The target is a DUF6894 domain-containing protein from Devosia, modelled with this sequence: MIYFFDVRDGDDLSPDDTGIDLPDPAAARLQATLALTEMARDDLPSNGDERKLSIHVRTAEGPQFDVSLDYELQVTSGQTPDQD

The starting binder is a nanobody (VHH): EVQLVESGGGLVQPGGSLTLSCAASGFTISRYAMAWYRQAPGKKRELVAGILNASFINYMDSVKGRFTISRDNAKNSVYLQMNSLRAEDTAVYYCATPLKPYSFSIGPGATFDLWGQGTLVTVSS

Predicted complex (target, then binder):
Amino acid sequence: MIYFFDVRDGDDLSPDDTGIDLPDPAAARLQATLALTEMARDDLPSNGDERKLSIHVRTAEGPQFDVSLDYELQVTSGQTPDQD
Amino acid sequence: EVQLVESGGGLVQPGGSLTLSCAASGFTISRYAMAWYRQAPGKKRELVAGILNASFINYMDSVKGRFTISRDNAKNSVYLQMNSLRAEDTAVYYCATPLKPYSFSIGPGATFDLWGQGTLVTVSS
Repeated sequence: MIYFFDVRDGDDLSPDDTGIDLPDPAAARLQATLALTEMARDDLPSNGDERKLSIHVRTAEGPQFDVSLDYELQVTSGQTPDQD
Repeated sequence: EVQLVESGGGLVQPGGSLTLSCAASGFTISRYAMAWYRQAPGKKRELVAGILNASFINYMDSVKGRFTISRDNAKNSVYLQMNSLRAEDTAVYYCATPLKPYSFSIGPGATFDLWGQGTLVTVSS
């Protein structure tokens, strides 16, 4: 079956106009999950303190599932809890 | 200026192997899908293989099991390892990219914005 992998990066949507043929939904889930985690590994360490990435997986019959990752780097040095 | 430059083409015997390279300059390939196309004389240009990352790769049916696409983001390069070459693999091979971050559009019918000049592969006895 043909699965389409639309990527959302914050407010930017990159639609998949071609799709690829995969045998079943488990294969599509694996492909989307692995691809997303590799994107994060390659891009997040050097690109800002916040990122929301998602892949919207669909077929010709409509949406199937989403895989998403929310990343936040918080600097906590110099934070002091309130004292009583 | 952004460029893709292919190399590694040449004359090879049937059953032989060849590695094509595509070096990118003027941009960093790490966020971009990359693809190899080929065009034989008198035929339409056809997608051979596309790669977003190691976990998202597409091949045309006639090259599955024989060709391997890969990328090396540190060298800003994409490769096509071609094994078990046949006369029908004779073509000019092109490297291409849509120049749009994280595009998964690497299936049949994909369209691409930046192309290399091509490298000729001839498979002949």

Residues are numbered sequentially along each chain, not by an antibody scheme. All structures and effects on binding are computed rather than measured, and may be mistaken.

The site combines a helical face of the target (L34, A35, E38, M39), hydrophobic strand residues (F5, V7, I20, I55) and an acidic loop (P15 to T18). In the starting design, which is the first baseline, CDR2 meets the helix around target E38. CDR3 sets F104 against the hydrophobic residues and hydrogen-bonds to the loop, while R31 of CDR1 forms salt bridges with target D9 and D43.

The variant N53->L/I106->S/G109->T is predicted to be strongly damaging. In the baseline, binder N53 hydrogen-bonds to target E38 and the A35 backbone, the backbone of binder I106 bonds to target T18, and G109 only grazes that threonine. The variant cannot be placed reliably on the target, and no single change can be blamed.

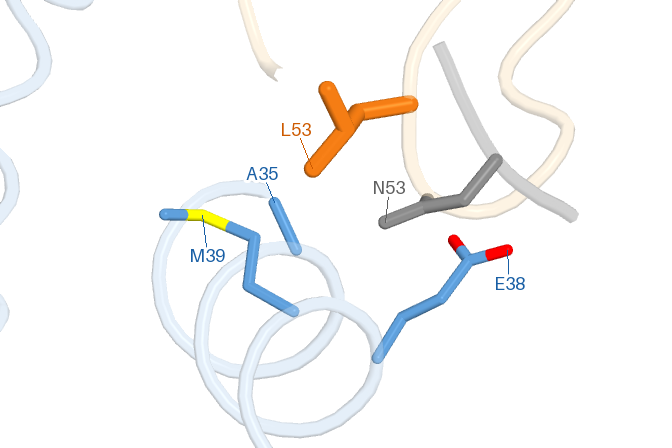
The N53->L change beside target A35, E38 and M39, with the old side chain in gray, the new one in orange and target residues in blue. The close-ups each come from a single predicted structure, whose polar contacts are dashed; the description keeps to bonds found in a majority of the models.

S105->D, in CDR3, is predicted to be damaging. The serine hydrogen-bonds to the backbone of target P15 and D17. No dependable structure emerges, but aspartate lacks the hydroxyl donor and brings negative charge to an acidic loop, either of which could be costly.

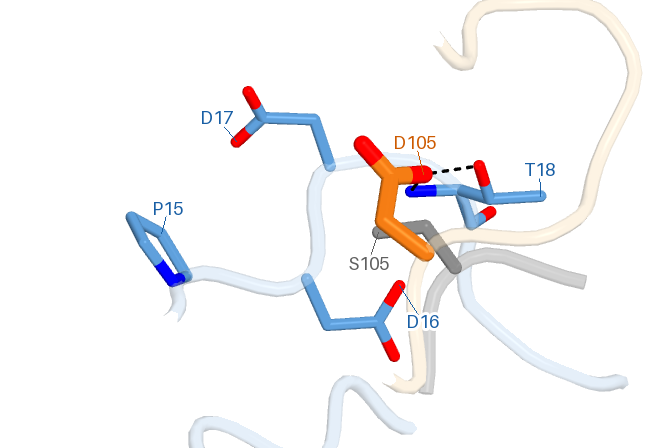
Binder S105->D beside target P15, D16, D17 and T18.

The CDR2 change S55->T is predicted to be damaging. Binder S55 rests against target L34 and bonds to E38 through both backbone and side chain. Threonine keeps the hydroxyl, so its extra methyl group may be hard to accommodate, although the variant's placement is too uncertain to show this.

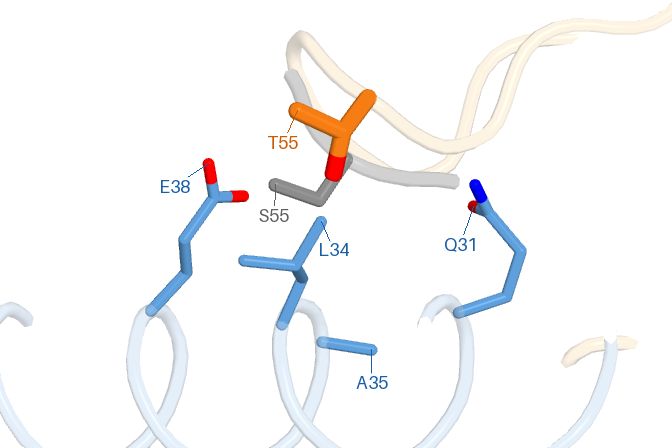
Binder S55->T with target Q31, L34, A35 and E38.

A54->E is predicted to be tolerated, with no clear gain or loss, and is not retained. The backbone hydrogen bond from this CDR2 position to target E38 survives, while the new carboxylate lies near the like charge of E38 at no evident net cost.

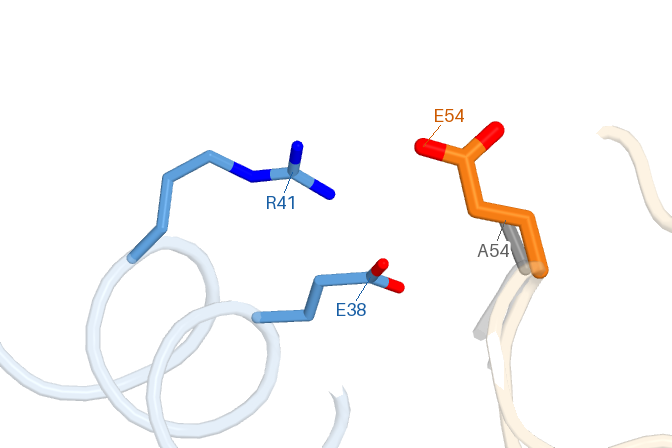
Binder A54->E near target E38 and R41.

Together, R31->H/G109->E/A110->L are predicted to be severely damaging, and they leave the binding mode undefined. Histidine would probably not sustain the salt bridges from binder R31 to target D9 and D43. However, larger side chains also replace two small CDR3 residues that only brush target T18, so the cause remains open.

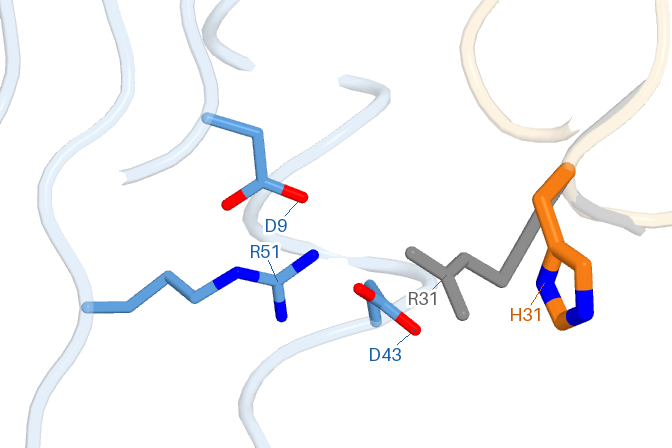
Binder R31->H, overlaid on the baseline pose, with target D9, D43 and R51.

N53->D is predicted to be damaging. No reliable complex is obtained, but the change swaps an amide that bonds to target E38 and the A35 backbone for a carboxylate of similar shape. Repulsion from E38 is a plausible explanation.

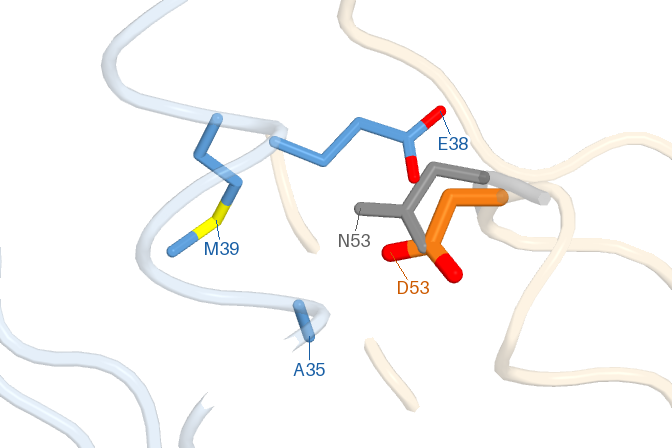
Binder N53->D against target A35, E38 and M39.

At the same position, N53->G is predicted to be tolerated, roughly matching the baseline, which stays in place. Glycine gives up the asparagine's hydrogen bonds and scarcely reaches target E38. Elsewhere, binder F56 gains contact with target Q31, while binder S55 and S105 lose target L34 and P15, respectively. The asparagine's bonds thus appear dispensable, suggesting that aspartate suffers mainly from its charge.

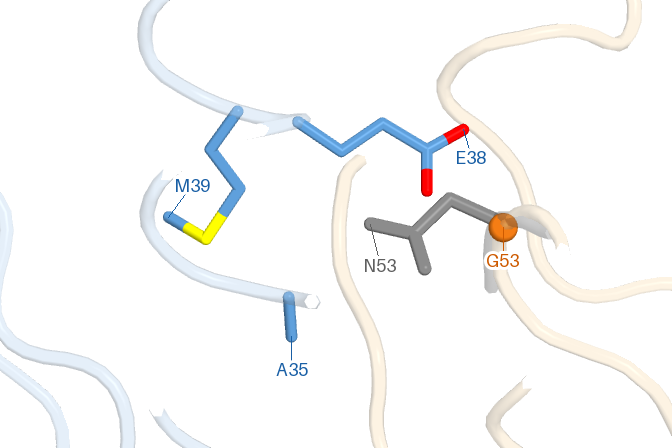
Binder N53->G against target A35, E38 and M39.

The combination N53->L/F56->V/S105->D is predicted to be advantageous and becomes the baseline. Binder L53 lies against target A35, E38 and M39, whereas V56 gives up the phenylalanine's packing with target F5 and I20. Binder D105 contacts target D16 and D17 despite their like charge, and hydrogen-bonds to T18, which loses its bond to the binder's I106 backbone. Leucine may suit the partly nonpolar helix surface, but credit cannot be assigned to one change. Both L53 and D105 occur in earlier damaging variants, so context evidently matters.

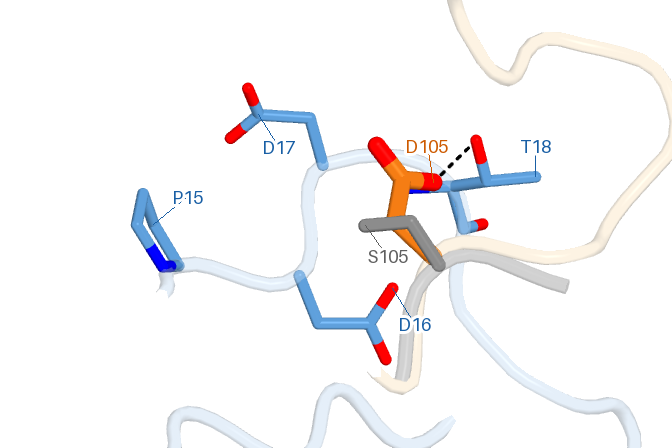
The S105->D change with target P15, D16, D17 and T18.

On this baseline, S55->T is predicted to be damaging. Threonine keeps a backbone bond to target Q31 and touches L34, but forfeits the serine's hydrogen bonds to E38. Binder L53 also loses target M39, and binder R31 its salt bridge to target D9, consistent with a branched side chain disturbing the wider fit.

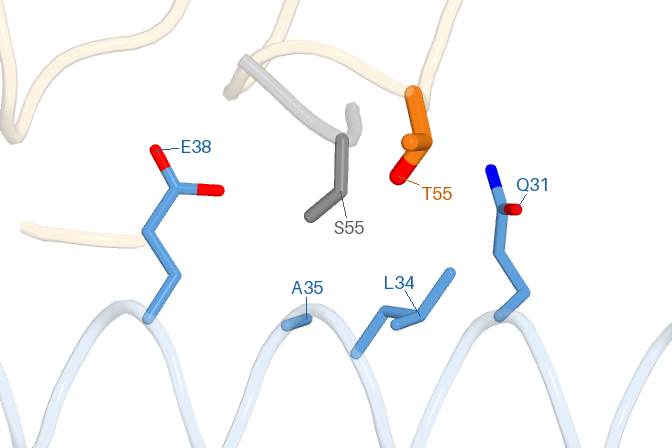
Binder S55->T among target Q31, L34, A35 and E38.

A54->E is here predicted to be advantageous and is carried forward. The glutamate preserves the backbone bond to target E38 and, although still near that acid, now forms a salt bridge with target R41. This pairing, absent when the change is made in the starting design, probably outweighs losses elsewhere, including the bridge from binder R31 to target D9.

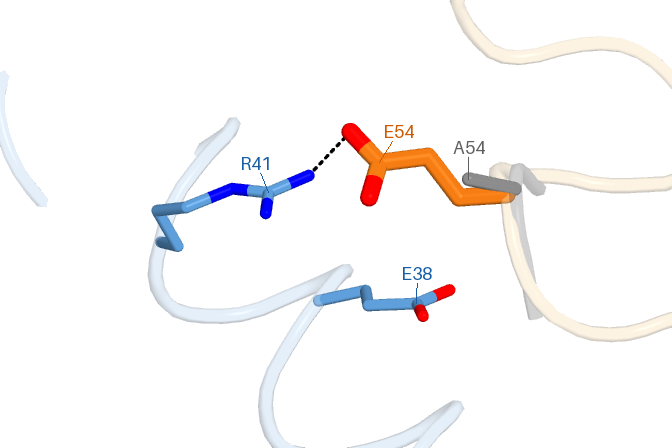
Binder A54->E alongside target E38 and R41.

The variant E54->A/S103->A/D105->S is predicted to be strongly damaging. It removes the side chains that bridge to target R41 and bond to T18, while binder S103 has no stable target contact to lose. Without a trustworthy structure or separate changes, their contributions cannot be distinguished.

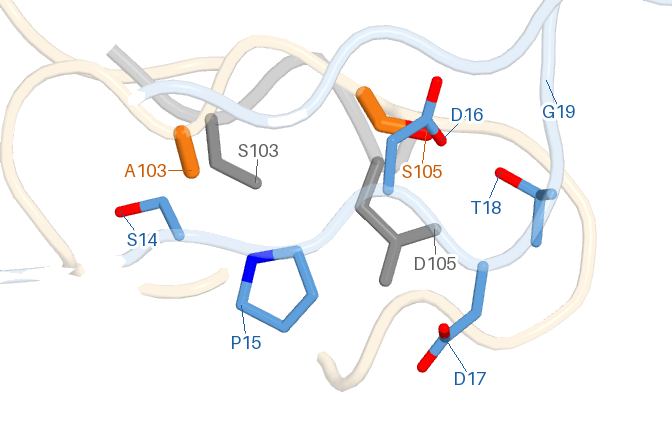
Binder D105->S and S103->A, overlaid on the baseline pose, with target S14 to G19.

V56->W/D105->E/I106->T is predicted to be highly damaging. Binder W56 reaches target F5, V7, D16 and I20, where valine makes little contact, and binder T106 hydrogen-bonds to target T18. However, E105 loses the aspartate's hydrogen bonds to the target loop, and binder F104 loses target D16. Tryptophan may compete with F104 for the same surface, or the loop bonds may matter more than the added packing.

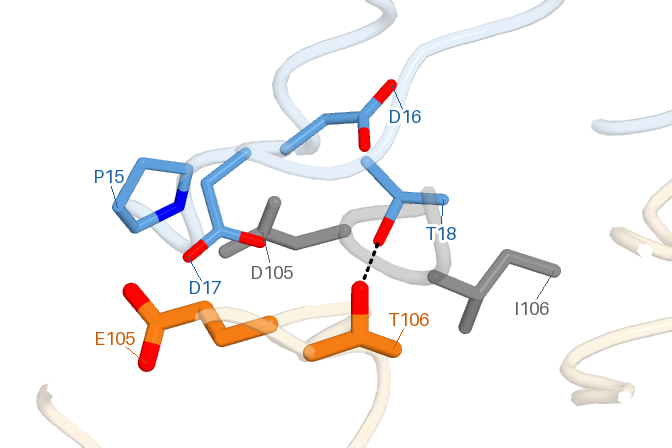
Binder D105->E and I106->T beside target P15 to T18.

The changes E54->R/S55->K/F104->D are predicted to be severely damaging, and no credible complex results. Each has a possible liability. Arginine puts a positive charge near target R41, lysine removes the hydroxyl that bonds to target Q31 and E38, and aspartate replaces an aromatic ring nestled among target F5, V7, I20, A35 and I55.

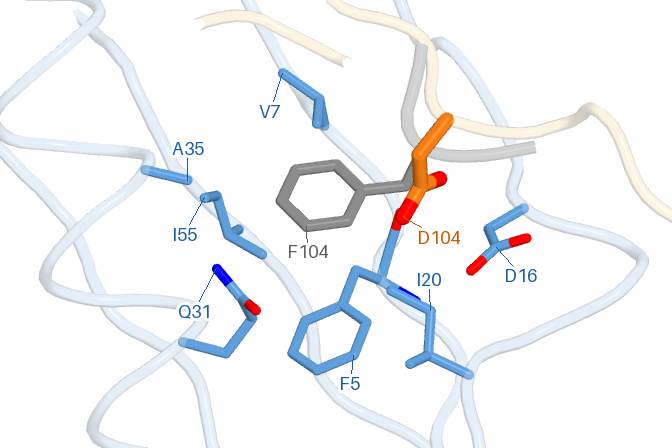
Binder F104->D, overlaid on the baseline pose, with target residues including F5, V7, I20 and I55.

Made alone, D105->S is predicted to be advantageous, and it joins the baseline. The restored serine trades the aspartate's bonds to target T18 for one to the P15 backbone, keeps the bond to D17, and removes a negative charge beside D16 and D17. Binder P101 also regains a backbone bond to target S14, and binder Y102 its contact with target V7. A small, neutral hydrogen-bond donor seems to suit this loop, implying that the earlier gain with D105 came from the accompanying changes.

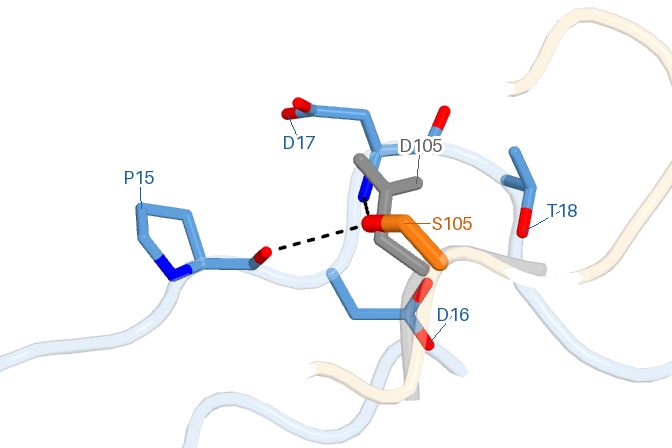
Binder D105->S beside target P15, D16, D17 and T18.

S105->K is predicted to be damaging. Lysine forms a salt bridge with target D17 and leans on T18, but the serine's bonds to the loop backbone disappear, as does the bridge from binder R31 to target D43. Complementary charge apparently does not compensate for these losses.

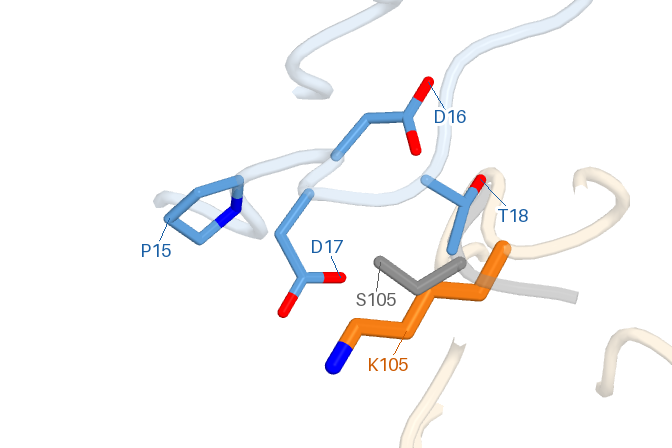
Binder S105->K with target P15 to T18.

For S105->Y, the effect is predicted to be strongly damaging. The variant has no well-defined position on the target. Tyrosine carries a hydroxyl, but its ring presumably holds that group too far out to reproduce the serine's bonds to target P15 and D17.

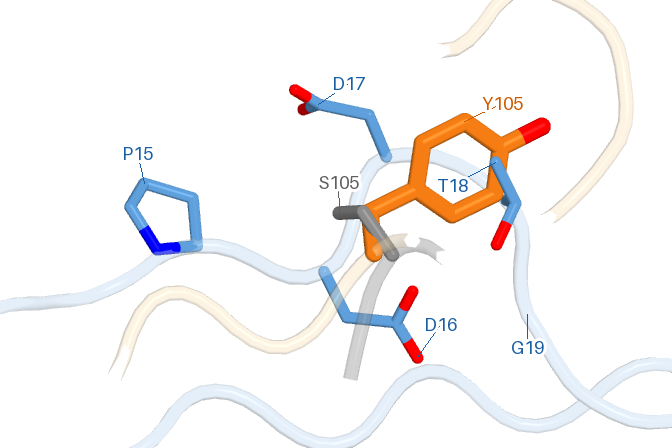
Binder S105->Y, overlaid on the baseline pose, with target P15 to G19.

L53->Q/S103->N/P108->V is predicted to be highly damaging. Binder Q53 gains a hydrogen bond to target D42 but loses the leucine's packing with A35 and M39. Binder N103 bonds to target S14 and the P15 backbone as binder P101 lets go of S14, and V108, like proline, only skims target T18. Lost nonpolar packing or a shifted CDR3 could be responsible, but neither is isolated.

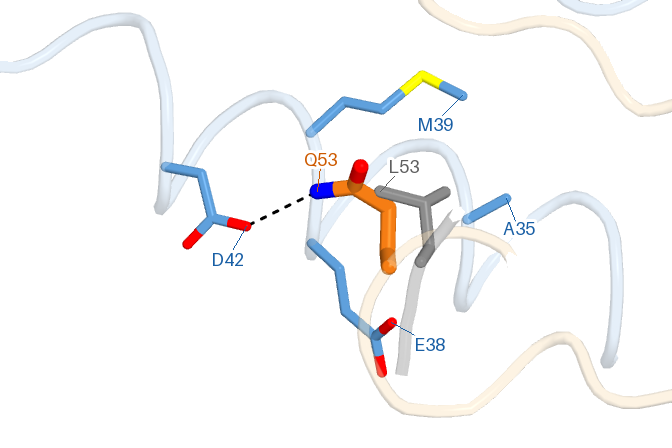
Binder L53->Q with target A35, E38, M39 and D42.

Applied to the current baseline, S55->T is predicted to be damaging. Threonine retains contact with target L34 and a side-chain bond to E38, but loses the serine's backbone bond to E38 and side-chain bond to Q31. The added methyl group again appears to disrupt a closely fitted hydrogen-bond network.

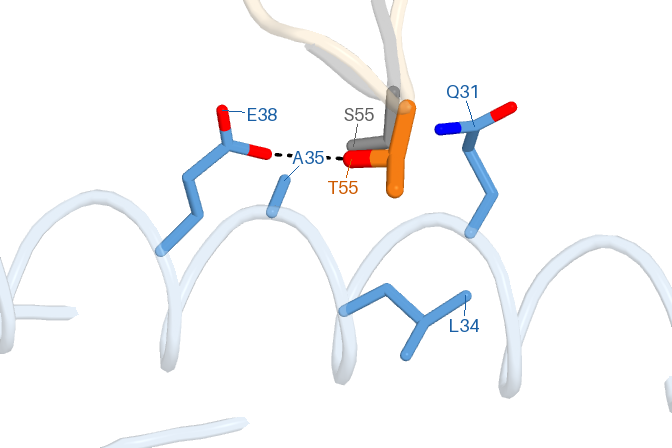
Binder S55->T next to target Q31, L34, A35 and E38.

The best design overall carries N53->L/A54->E/F56->V. It is predicted to be far better than the start, with a confidently modelled interface, and has this sequence: EVQLVESGGGLVQPGGSLTLSCAASGFTISRYAMAWYRQAPGKKRELVAGILLESVINYMDSVKGRFTISRDNAKNSVYLQMNSLRAEDTAVYYCATPLKPYSFSIGPGATFDLWGQGTLVTVSS

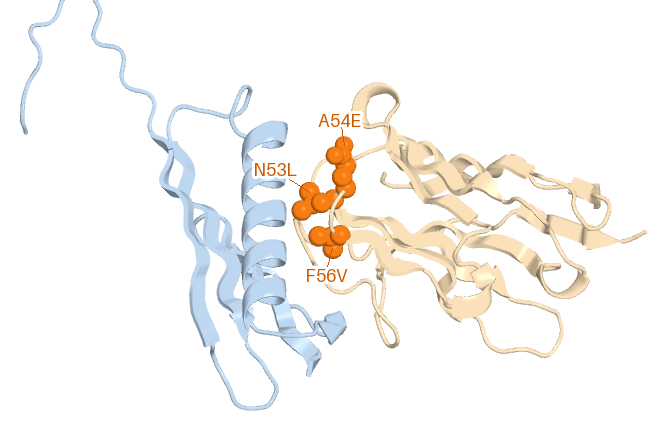
The final complex, with the target in pale blue, the binder in pale orange and the side chains that differ from the start as orange spheres.

The predictions favor a binder that engages the helix, the hydrophobic strands and the acidic loop together. In CDR2, they favor leucine at 53 against target A35 and M39, although its benefit is not separated from that of valine at 56. They also favor glutamate at 54, where it can reach target R41, and serine at 55 for hydrogen bonds to target Q31 and E38. In CDR3, the preferred design keeps aromatic Y102 and F104 on the nonpolar surface, a small serine at 105 against the loop backbone, and backbone bonds from P101, I106 and G107 to target S14 and T18. Binder R31 supplies a positive partner for target D43, though neither it nor the aromatic pair is tested in isolation.

The predictions disfavor aspartate at binder position 53, threonine at 55, and charged or bulky residues at 105. More generally, they argue against adding a salt bridge or extra packing at the expense of the close hydrogen bonds to the target's loop.